The target is a peptidase M23 domain-containing protein from Campylobacterales.

Target sequence: MAPLEDFVVKRKFGNYIDPIYKIKIFNESVILSSNVPNAKVQNVLDGKVIYAKDTAVLEKVVIVENSYGIHTIYAHLSKIAPTIKVGEKIRKGYVIGRVEQDLTFEVTQKNYHIDPLELITVK

Starting nanobody, numbered sequentially along the chain: EVQLVESGGGVVQPGGSLRLSCAASGSISNSVSMAWYRQAPGKQRELVALISFLGFIYSADSVKGRFTISRVNAKDTVYLQMNSLRPEDTALYYCYMKRSIRGGFRHYWGQGTLVTVSS

The two are predicted to dock like this:
């Protein structure tokens, strides 16, 4: 399951070459660009909401604690859904919020960043 | 605007330890992530370890289990504890900060601190 219904992968996880200075830079996240404006963001795995805040760093952020030491992180949200509350368990497909266009999506396992695209299906 | 200054480099024998520090002139609590990269002679700069503002980490396979990144936001400082050093760890080590801006990210680099591991 993907966190957006209709999207392209704008930026991949891992190393990329900075086009200006030709230096490898590591990306710990993916950026998914919605083909629909103001798109709903959906929870991709059953879990518990452990974080839901407006941050200076990544705008609005929701973190879901999932099984097997996995965390899913939804960042650069334009809106957190009013039904999202820290401590609540949410199922796959539950609406987390909205993005204007781009979602920053991160996945960790046992507190290490891993490639989010290995968790979701991209069409 | 933000300046990063590394310290703690030096010469050490194989099996030794060093702790690198990176002092920031501004708050690191507002960074998306802090990291250490290294560049050995004749090689490209490569990621060593990364820590996000939420405390999640990534480490290169070559240093996993030997190097530990940490951050102390109250001191605006990032550390790299380097244990069980090997000659192939010899490199110039750079502190790195990533900040979110509208439309992307901004990258900040320190000037580097030299680590030499030799018998």
């Amino acid at each position: 399951m993907a966190p957006l219904e209709d999207f392209v992968v704008k930026r991949k996880f891992g190393n990329y070459i900075d086009p200006i200075y030709k230096i490898k830079i590591f990306n710990e996240s993916v950026i998914l660009s919605s083909n629909v404006p103001n798109a709903k963001v959906q929870n991709v795995l059953d879990g518990k909401v452990i974080y839901a805040k407006d941050t200076a760093v990544l705008e609005k952020v929701v973190i879901v604690e999932n099984s097997y030491g996995i965390h899913t992180i939804y960042a650069h949200l334009s809106k957190i859904a009013p039904t999202i509350k820290v401590g609540e368990k949410i199922r796959k497909g539950y609406v987390i919020g909205r993005v204007e266009q781009d979602l920053t999506f991160e996945v960790t396992q046992k507190n290490y960043h891993i490639d989010p695209l290995e968790l979701i299906t991209v069409k | 605007e933000v300046q990063l200054v590394e310290s703690g480099g030096g010469v050490v024998q194989p099996g030794g330890s060093l702790r690198l520090s990176c002092a920031a002139s501004g708050s690191i609590s507002n960074s998306v992530s802090m990291a250490w990269y290294r560049q050995a002679p004749g090689k490209q700069r490569e990621l060593v370890a990364l820590i996000s503002f939420l405390g999640f980490i990534y480490s290169a396979d070559s240093v996993k289990g030997r190097f530990t990144i940490s951050r102390v936001n109250a001191k605006d400082t990032v550390y790299l504890q380097m244990n069980s050093l090997r000659p192939e760890d010899t490199a110039l080590y750079y502190c790195y900060m990533k900040r979110s801006i509208r439309g992307g990210f901004r990258h900040y680099w320190g000037q580097g601190t030299l680590v030499t591991v030799s018998s």

Nothing here has been tested at the bench, so every structure and every effect on binding is a computed prediction.

The first round evaluates F56L, in the binder's CDR2, and the predicted effect on binding is strongly unfavorable. F56 rests against target H71, I73, T108, N111 and H113. The leucine variant cannot be placed reliably on the target, which suggests that this patch needs a broad, flat ring and that hydrophobicity alone is not enough.

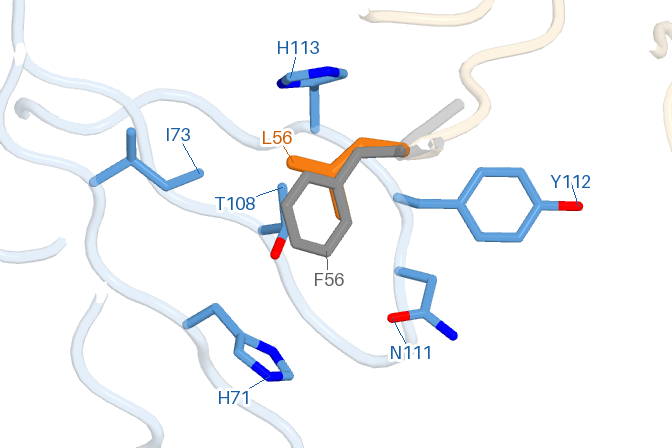
F56L near target H71, I73, T108, N111 and H113, with the old side chain in gray, the new one in orange and target residues in blue. Only one of the repeated predictions is pictured each time, with dashes for its possible hydrogen bonds; some don't hold up in repeat predictions, and the text doesn't count them.

Next, F56T/R102Y: a much worse binder, by prediction. Again no dependable pose emerges. R102, in CDR3, has no stable target contact at this stage, so suspicion falls on replacing the F56 ring with a small, polar threonine, though the swaps are not separated.

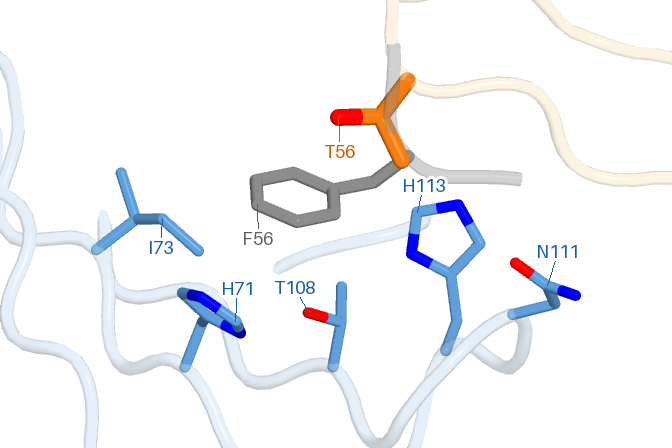
F56T with target H71, I73, T108, N111 and H113.

For S52Y, also in CDR2, modelled binding is far weaker than that of the running best. The serine only grazes target H113, and the tyrosine variant has no trustworthy pose. There may simply be no room for a large ring here.

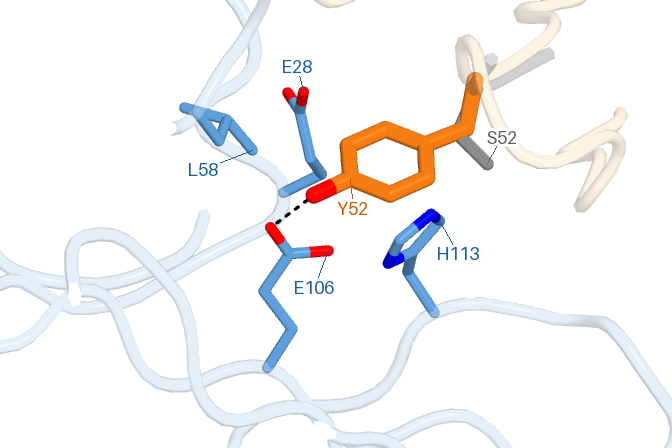
S52Y with target E28, L58, E106 and H113.

L54F vs. the running best: a large predicted advantage to the variant. This CDR2 leucine contacts target Y51 and I63. Phenylalanine keeps both and reaches target L58 and V61, while the binder's neighboring F53 gives up its contact with L58. The larger ring presumably fills this hydrophobic pocket more completely, and L54F is carried forward.

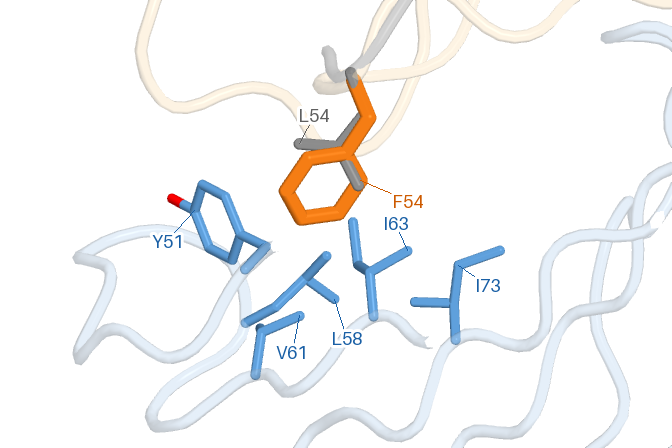
L54F with target Y51, L58, V61, I63 and I73.

F54V/G104S is expected to leave the binder far inferior to the running best. Valine retains only target I63 from the pocket that F54 occupies. CDR3 position 104 makes no lasting contact as either glycine or serine, so the underfilled pocket is the likelier cause.

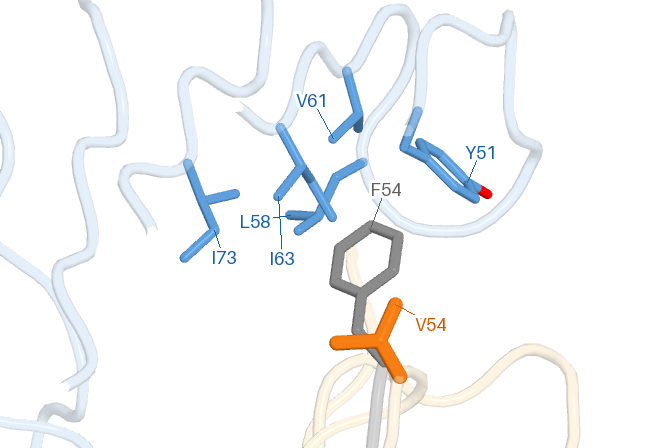
F54V with target Y51, L58, V61, I63 and I73.

The F53Y/F54V/K98S/S100V change badly hurts predicted binding. In the running best, F53 leans on target V57 and F54 fills its pocket, while in CDR3, K98 forms a salt bridge with target E28 and S100 hydrogen-bonds to target H76. The variant shrinks the pocket residue and removes both polar groups. Its pose is too uncertain to read, and no single swap can be blamed.

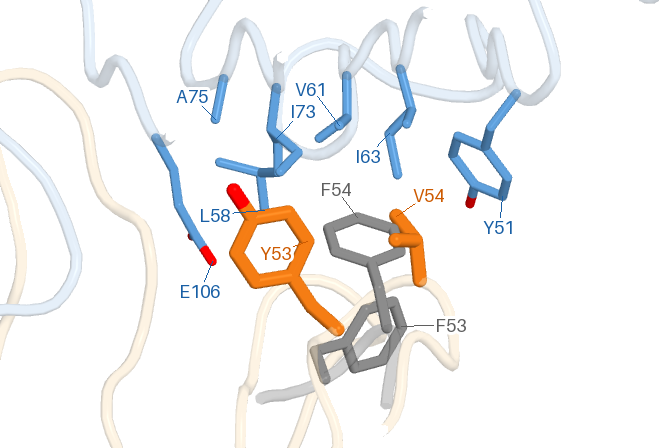
F54V and F53Y with target Y51, L58, V61, I63, I73 and E106.

The following round evaluates F54G/I57V, and the computed call is strongly unfavorable. CDR2 position 57 pairs its backbone with target N111 and H113 and lies against Y112, all of which valine preserves. Glycine at 54, however, leaves the pocket empty. That probably outweighs the contacts gained between binder S52 and target H113, and between binder F53 and target T55.

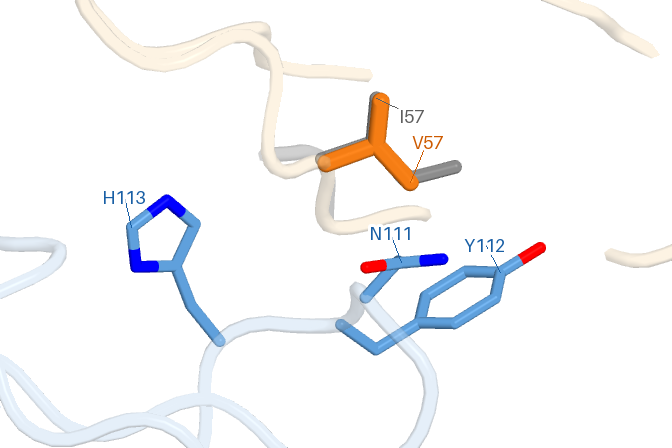
I57V with target N111, Y112 and H113.

S33F/F53M: a much worse binder in the model. S33, in CDR1, hydrogen-bonds to target E28, whereas phenylalanine merely sits against it. M53 keeps target V57 and adds L58, and the binder's L50 moves from target E28 to F26. Covering a carboxylate with a nonpolar ring is plausibly costly, although the methionine may contribute too.

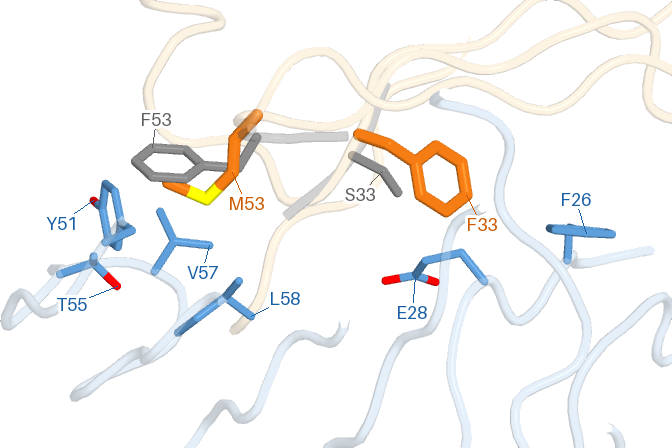
F53M and S33F with target F26, E28, V57 and L58.

With S33K/G104T, predicted binding is stronger than that of the running best. In place of the serine's hydrogen bond, K33 forms a salt bridge with target E28 and hydrogen-bonds to the backbone of target F26. Binder K98 loses its own bridge to E28, while binder L50 gains target F26 and binder S52 bonds to target H113. T104 has no stable contact. Lysine suits this acidic spot, but an indirect effect of threonine on CDR3 cannot be excluded. Both swaps are kept.

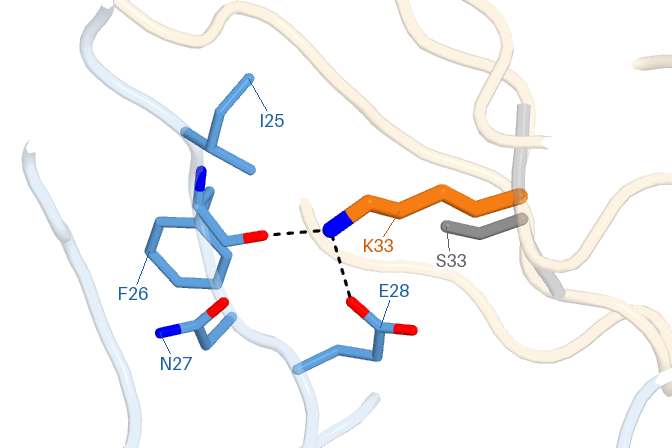
S33K with target I25, F26, N27 and E28.

S31D/L50F/F53Y/I57A vs. the running best: a large computed advantage to the running best. The binder shifts on the target. In CDR1, position 31 goes from brushing target V57 to hydrogen-bonding along the T55 to L58 stretch, and Y53 trades target V57 for a hydrogen bond to E106. But F50, in CDR2, leaves target F26 and E28 for H113, framework L47 loses target F26, and A57 no longer pairs with the target's N111 and H113 backbone. The new polar contacts apparently cannot make up for the original seating.

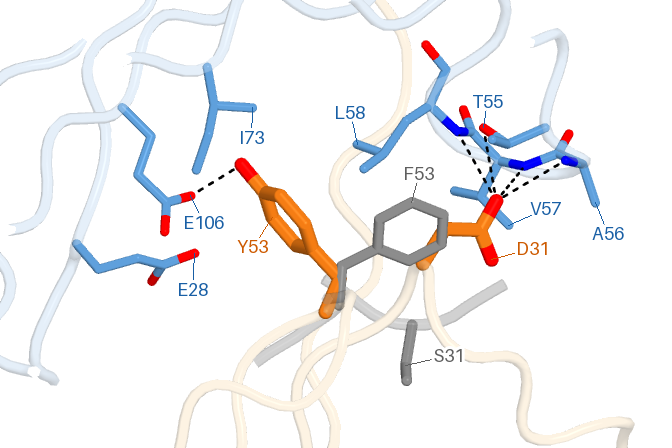
S31D and F53Y with target E28, T55, A56, V57, L58 and E106, the old binder laid onto the new pose.

S31A/I57F is predicted to leave the binder about on par with the running best. A31 skims target V57 just as serine does. F57 retains the backbone bonds to target N111 and H113 and the contact with Y112, as you might expect when the main chain does much of the work. Neither swap is adopted from this round.

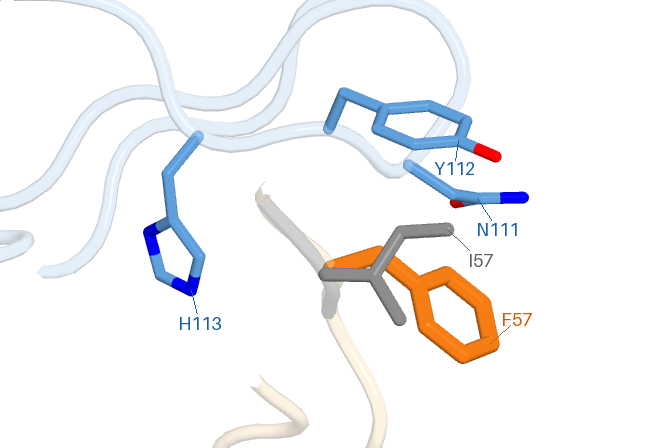
I57F with target N111, Y112 and H113.

The Y58M change, in CDR2, sharply hurts modelled binding. The tyrosine spans target F13, F26 and H113, and methionine keeps F26 and H113 but misses F13. In this background, a flexible chain seems a poor substitute for a ring among aromatic neighbors.

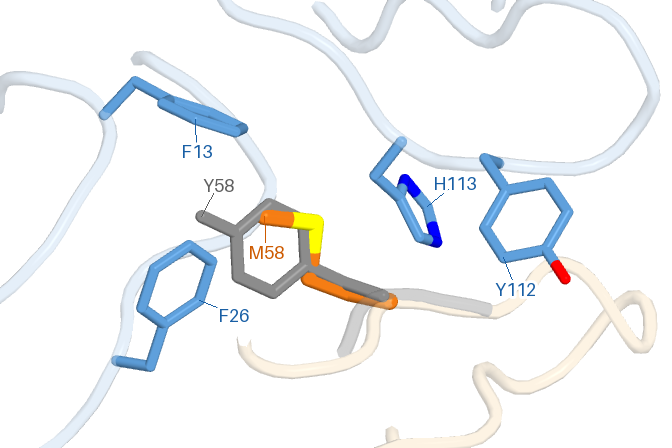
Y58M with target F13, F26, Y112 and H113.

Y58N is evaluated next, and the prediction is strongly unfavorable. Asparagine stays against target F26 and hydrogen-bonds to the H113 backbone, but it too misses F13. Binder S52 also lets go of target H113, and binder R102 loses a salt bridge that it makes with target D54 in the running best. Those losses seem to exceed the gain, even with an added bond from the binder's I57 backbone to H113.

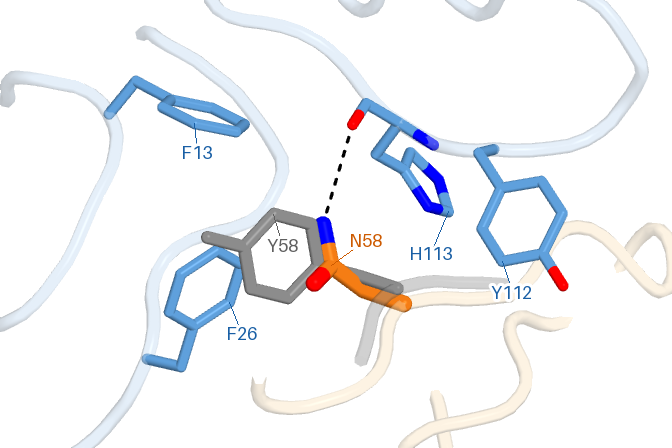
Y58N with target F13, F26, Y112 and H113.

R102P: a worse binder, as computed. In the running best, this CDR3 arginine forms the salt bridge with target D54, rests on target A56 and pairs with its backbone. Proline holds none of these contacts. It has neither a charge nor a backbone NH, and it may also constrain the loop.

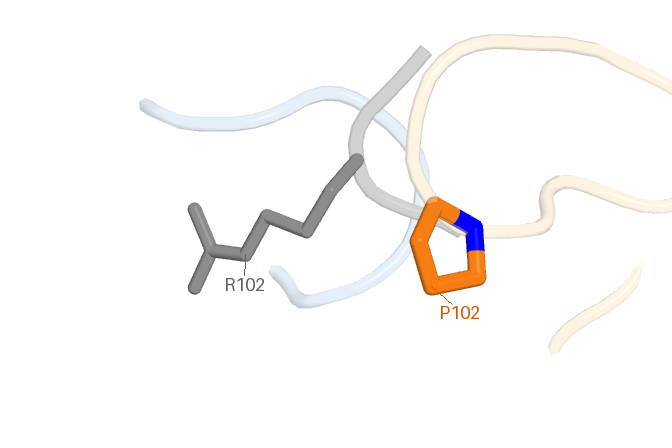
R102P, with the old binder laid onto the new pose and no target residue close enough to draw.

For Y58H/H107N, expected binding is weaker than that of the running best. H58 keeps target F26 but loses F13 and H113, while CDR3 position 107 has no steady partner before or after. Framework R45 gains target I23 and K24, but framework Y37 loses its bond to the target's F26 backbone and binder S52 leaves H113. A smaller ring apparently does not stand in for tyrosine, though H107N could play a part.

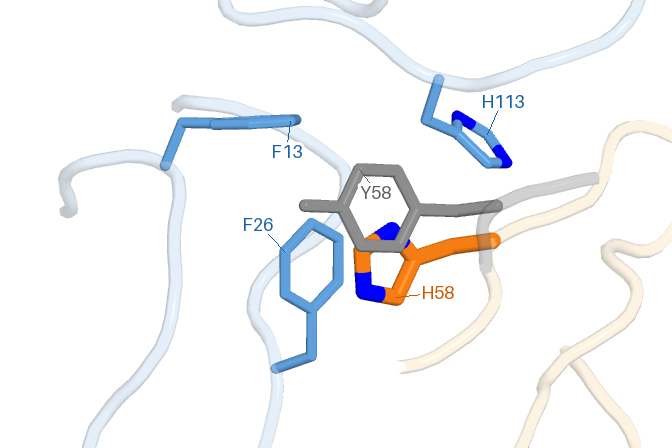
Y58H with target F13, F26 and H113.

K33S/I57F/Y58T/S100M vs. the running best: predicted advantage to the variant. The restored S33 hydrogen-bonds to target E28, and binder K98 regains its salt bridge there. F57 keeps the backbone pairing and adds a bond to target H113. T58 gives up target F13 but holds F26 and hydrogen-bonds to H113. M100 exchanges serine's bond to the target's V57 backbone for packing against target L58 and H76, and CDR3 residues F105 and H107 gain target I31 and I25, respectively.

The added nonpolar packing may help, but no swap can take the credit alone. Tyrosine at 58 is evidently dispensable in this combination, and the contacts do not fully explain why threonine is tolerated when asparagine was not. All four swaps are carried forward.

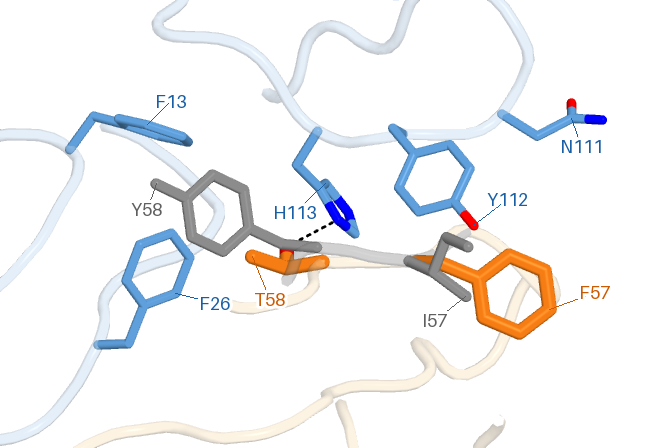
I57F and Y58T with target F13, F26, N111, Y112 and H113.

V32L/S33G, both in CDR1, is predicted to make the binder far inferior to the running best. L32 touches target V57 and L58 just as valine does, but glycine cannot supply the hydrogen bond to target E28. Binder M100 also comes away from target L58 and H76. Crowding by leucine, a looser loop or the missing bond could each be responsible.

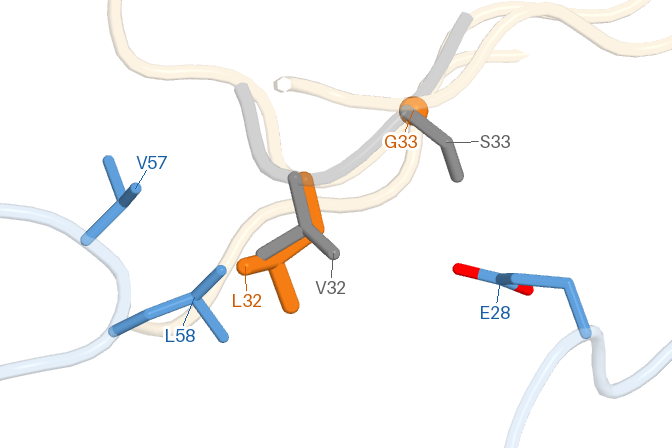
V32L and S33G with target E28, V57 and L58.

The F56L/F105S change greatly hurts computed binding. L56 retains only target T108, losing H71, I73 and N111. S105 trades packing on target I31 for a hydrogen bond to target R11, and binder M100 loses target L58. Since F56L alone was also heavily penalized, the missing ring at 56 is probably a major cause.

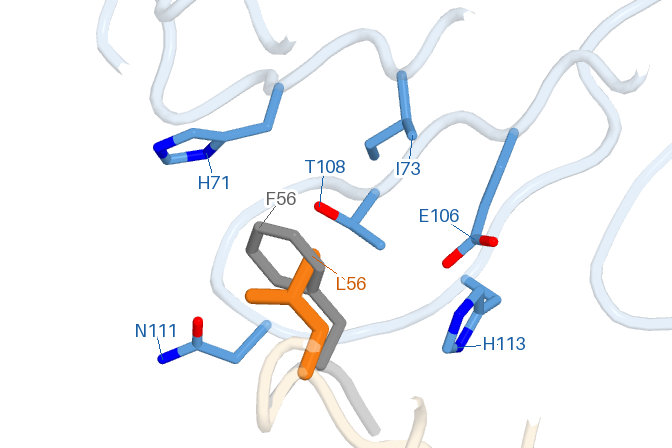
F56L with target H71, I73, E106, T108, N111 and H113.

The best design overall comes from the K33S/I57F/Y58T/S100M round and differs from the start by L54F/I57F/Y58T/S100M/G104T. It has a confidently modelled interface and is predicted to bind far better than the starting nanobody.

Final sequence: EVQLVESGGGVVQPGGSLRLSCAASGSISNSVSMAWYRQAPGKQRELVALISFFGFFTSADSVKGRFTISRVNAKDTVYLQMNSLRPEDTALYYCYMKRMIRGTFRHYWGQGTLVTVSS

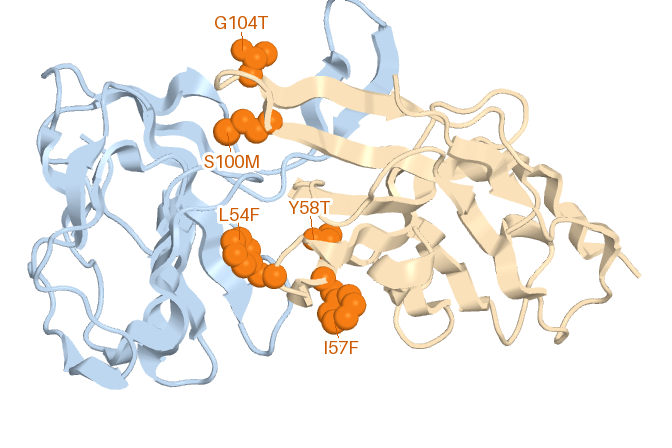
The final complex, with the target in pale blue, the binder in pale orange and side chains that differ from the start as orange spheres.

For this target, the predictions favor a binder anchored by CDR2 aromatics: F54 in the pocket of target Y51, L58, V61, I63 and I73, and F56 against target H71, I73, T108 and N111. Binder position 57 should keep its backbone paired with target N111 and H113, which isoleucine, valine and phenylalanine all allow. Position 58 should cover target F26 and engage H113, with tyrosine or, in the final combination, threonine.

Around that core, the predictions favor serine or lysine at binder position 33 and a nearby positive charge for target E28, with K98 supplying it in the final design. The best design also has nonpolar CDR3 packing from M100 and F105, and framework Y37 and L47 seated on target F26. They disfavor smaller side chains at 54 or 56, tyrosine at 52, proline at 102, methionine or asparagine as lone swaps at 58, and combinations that gain polar contacts at the cost of the CDR2 backbone pairing.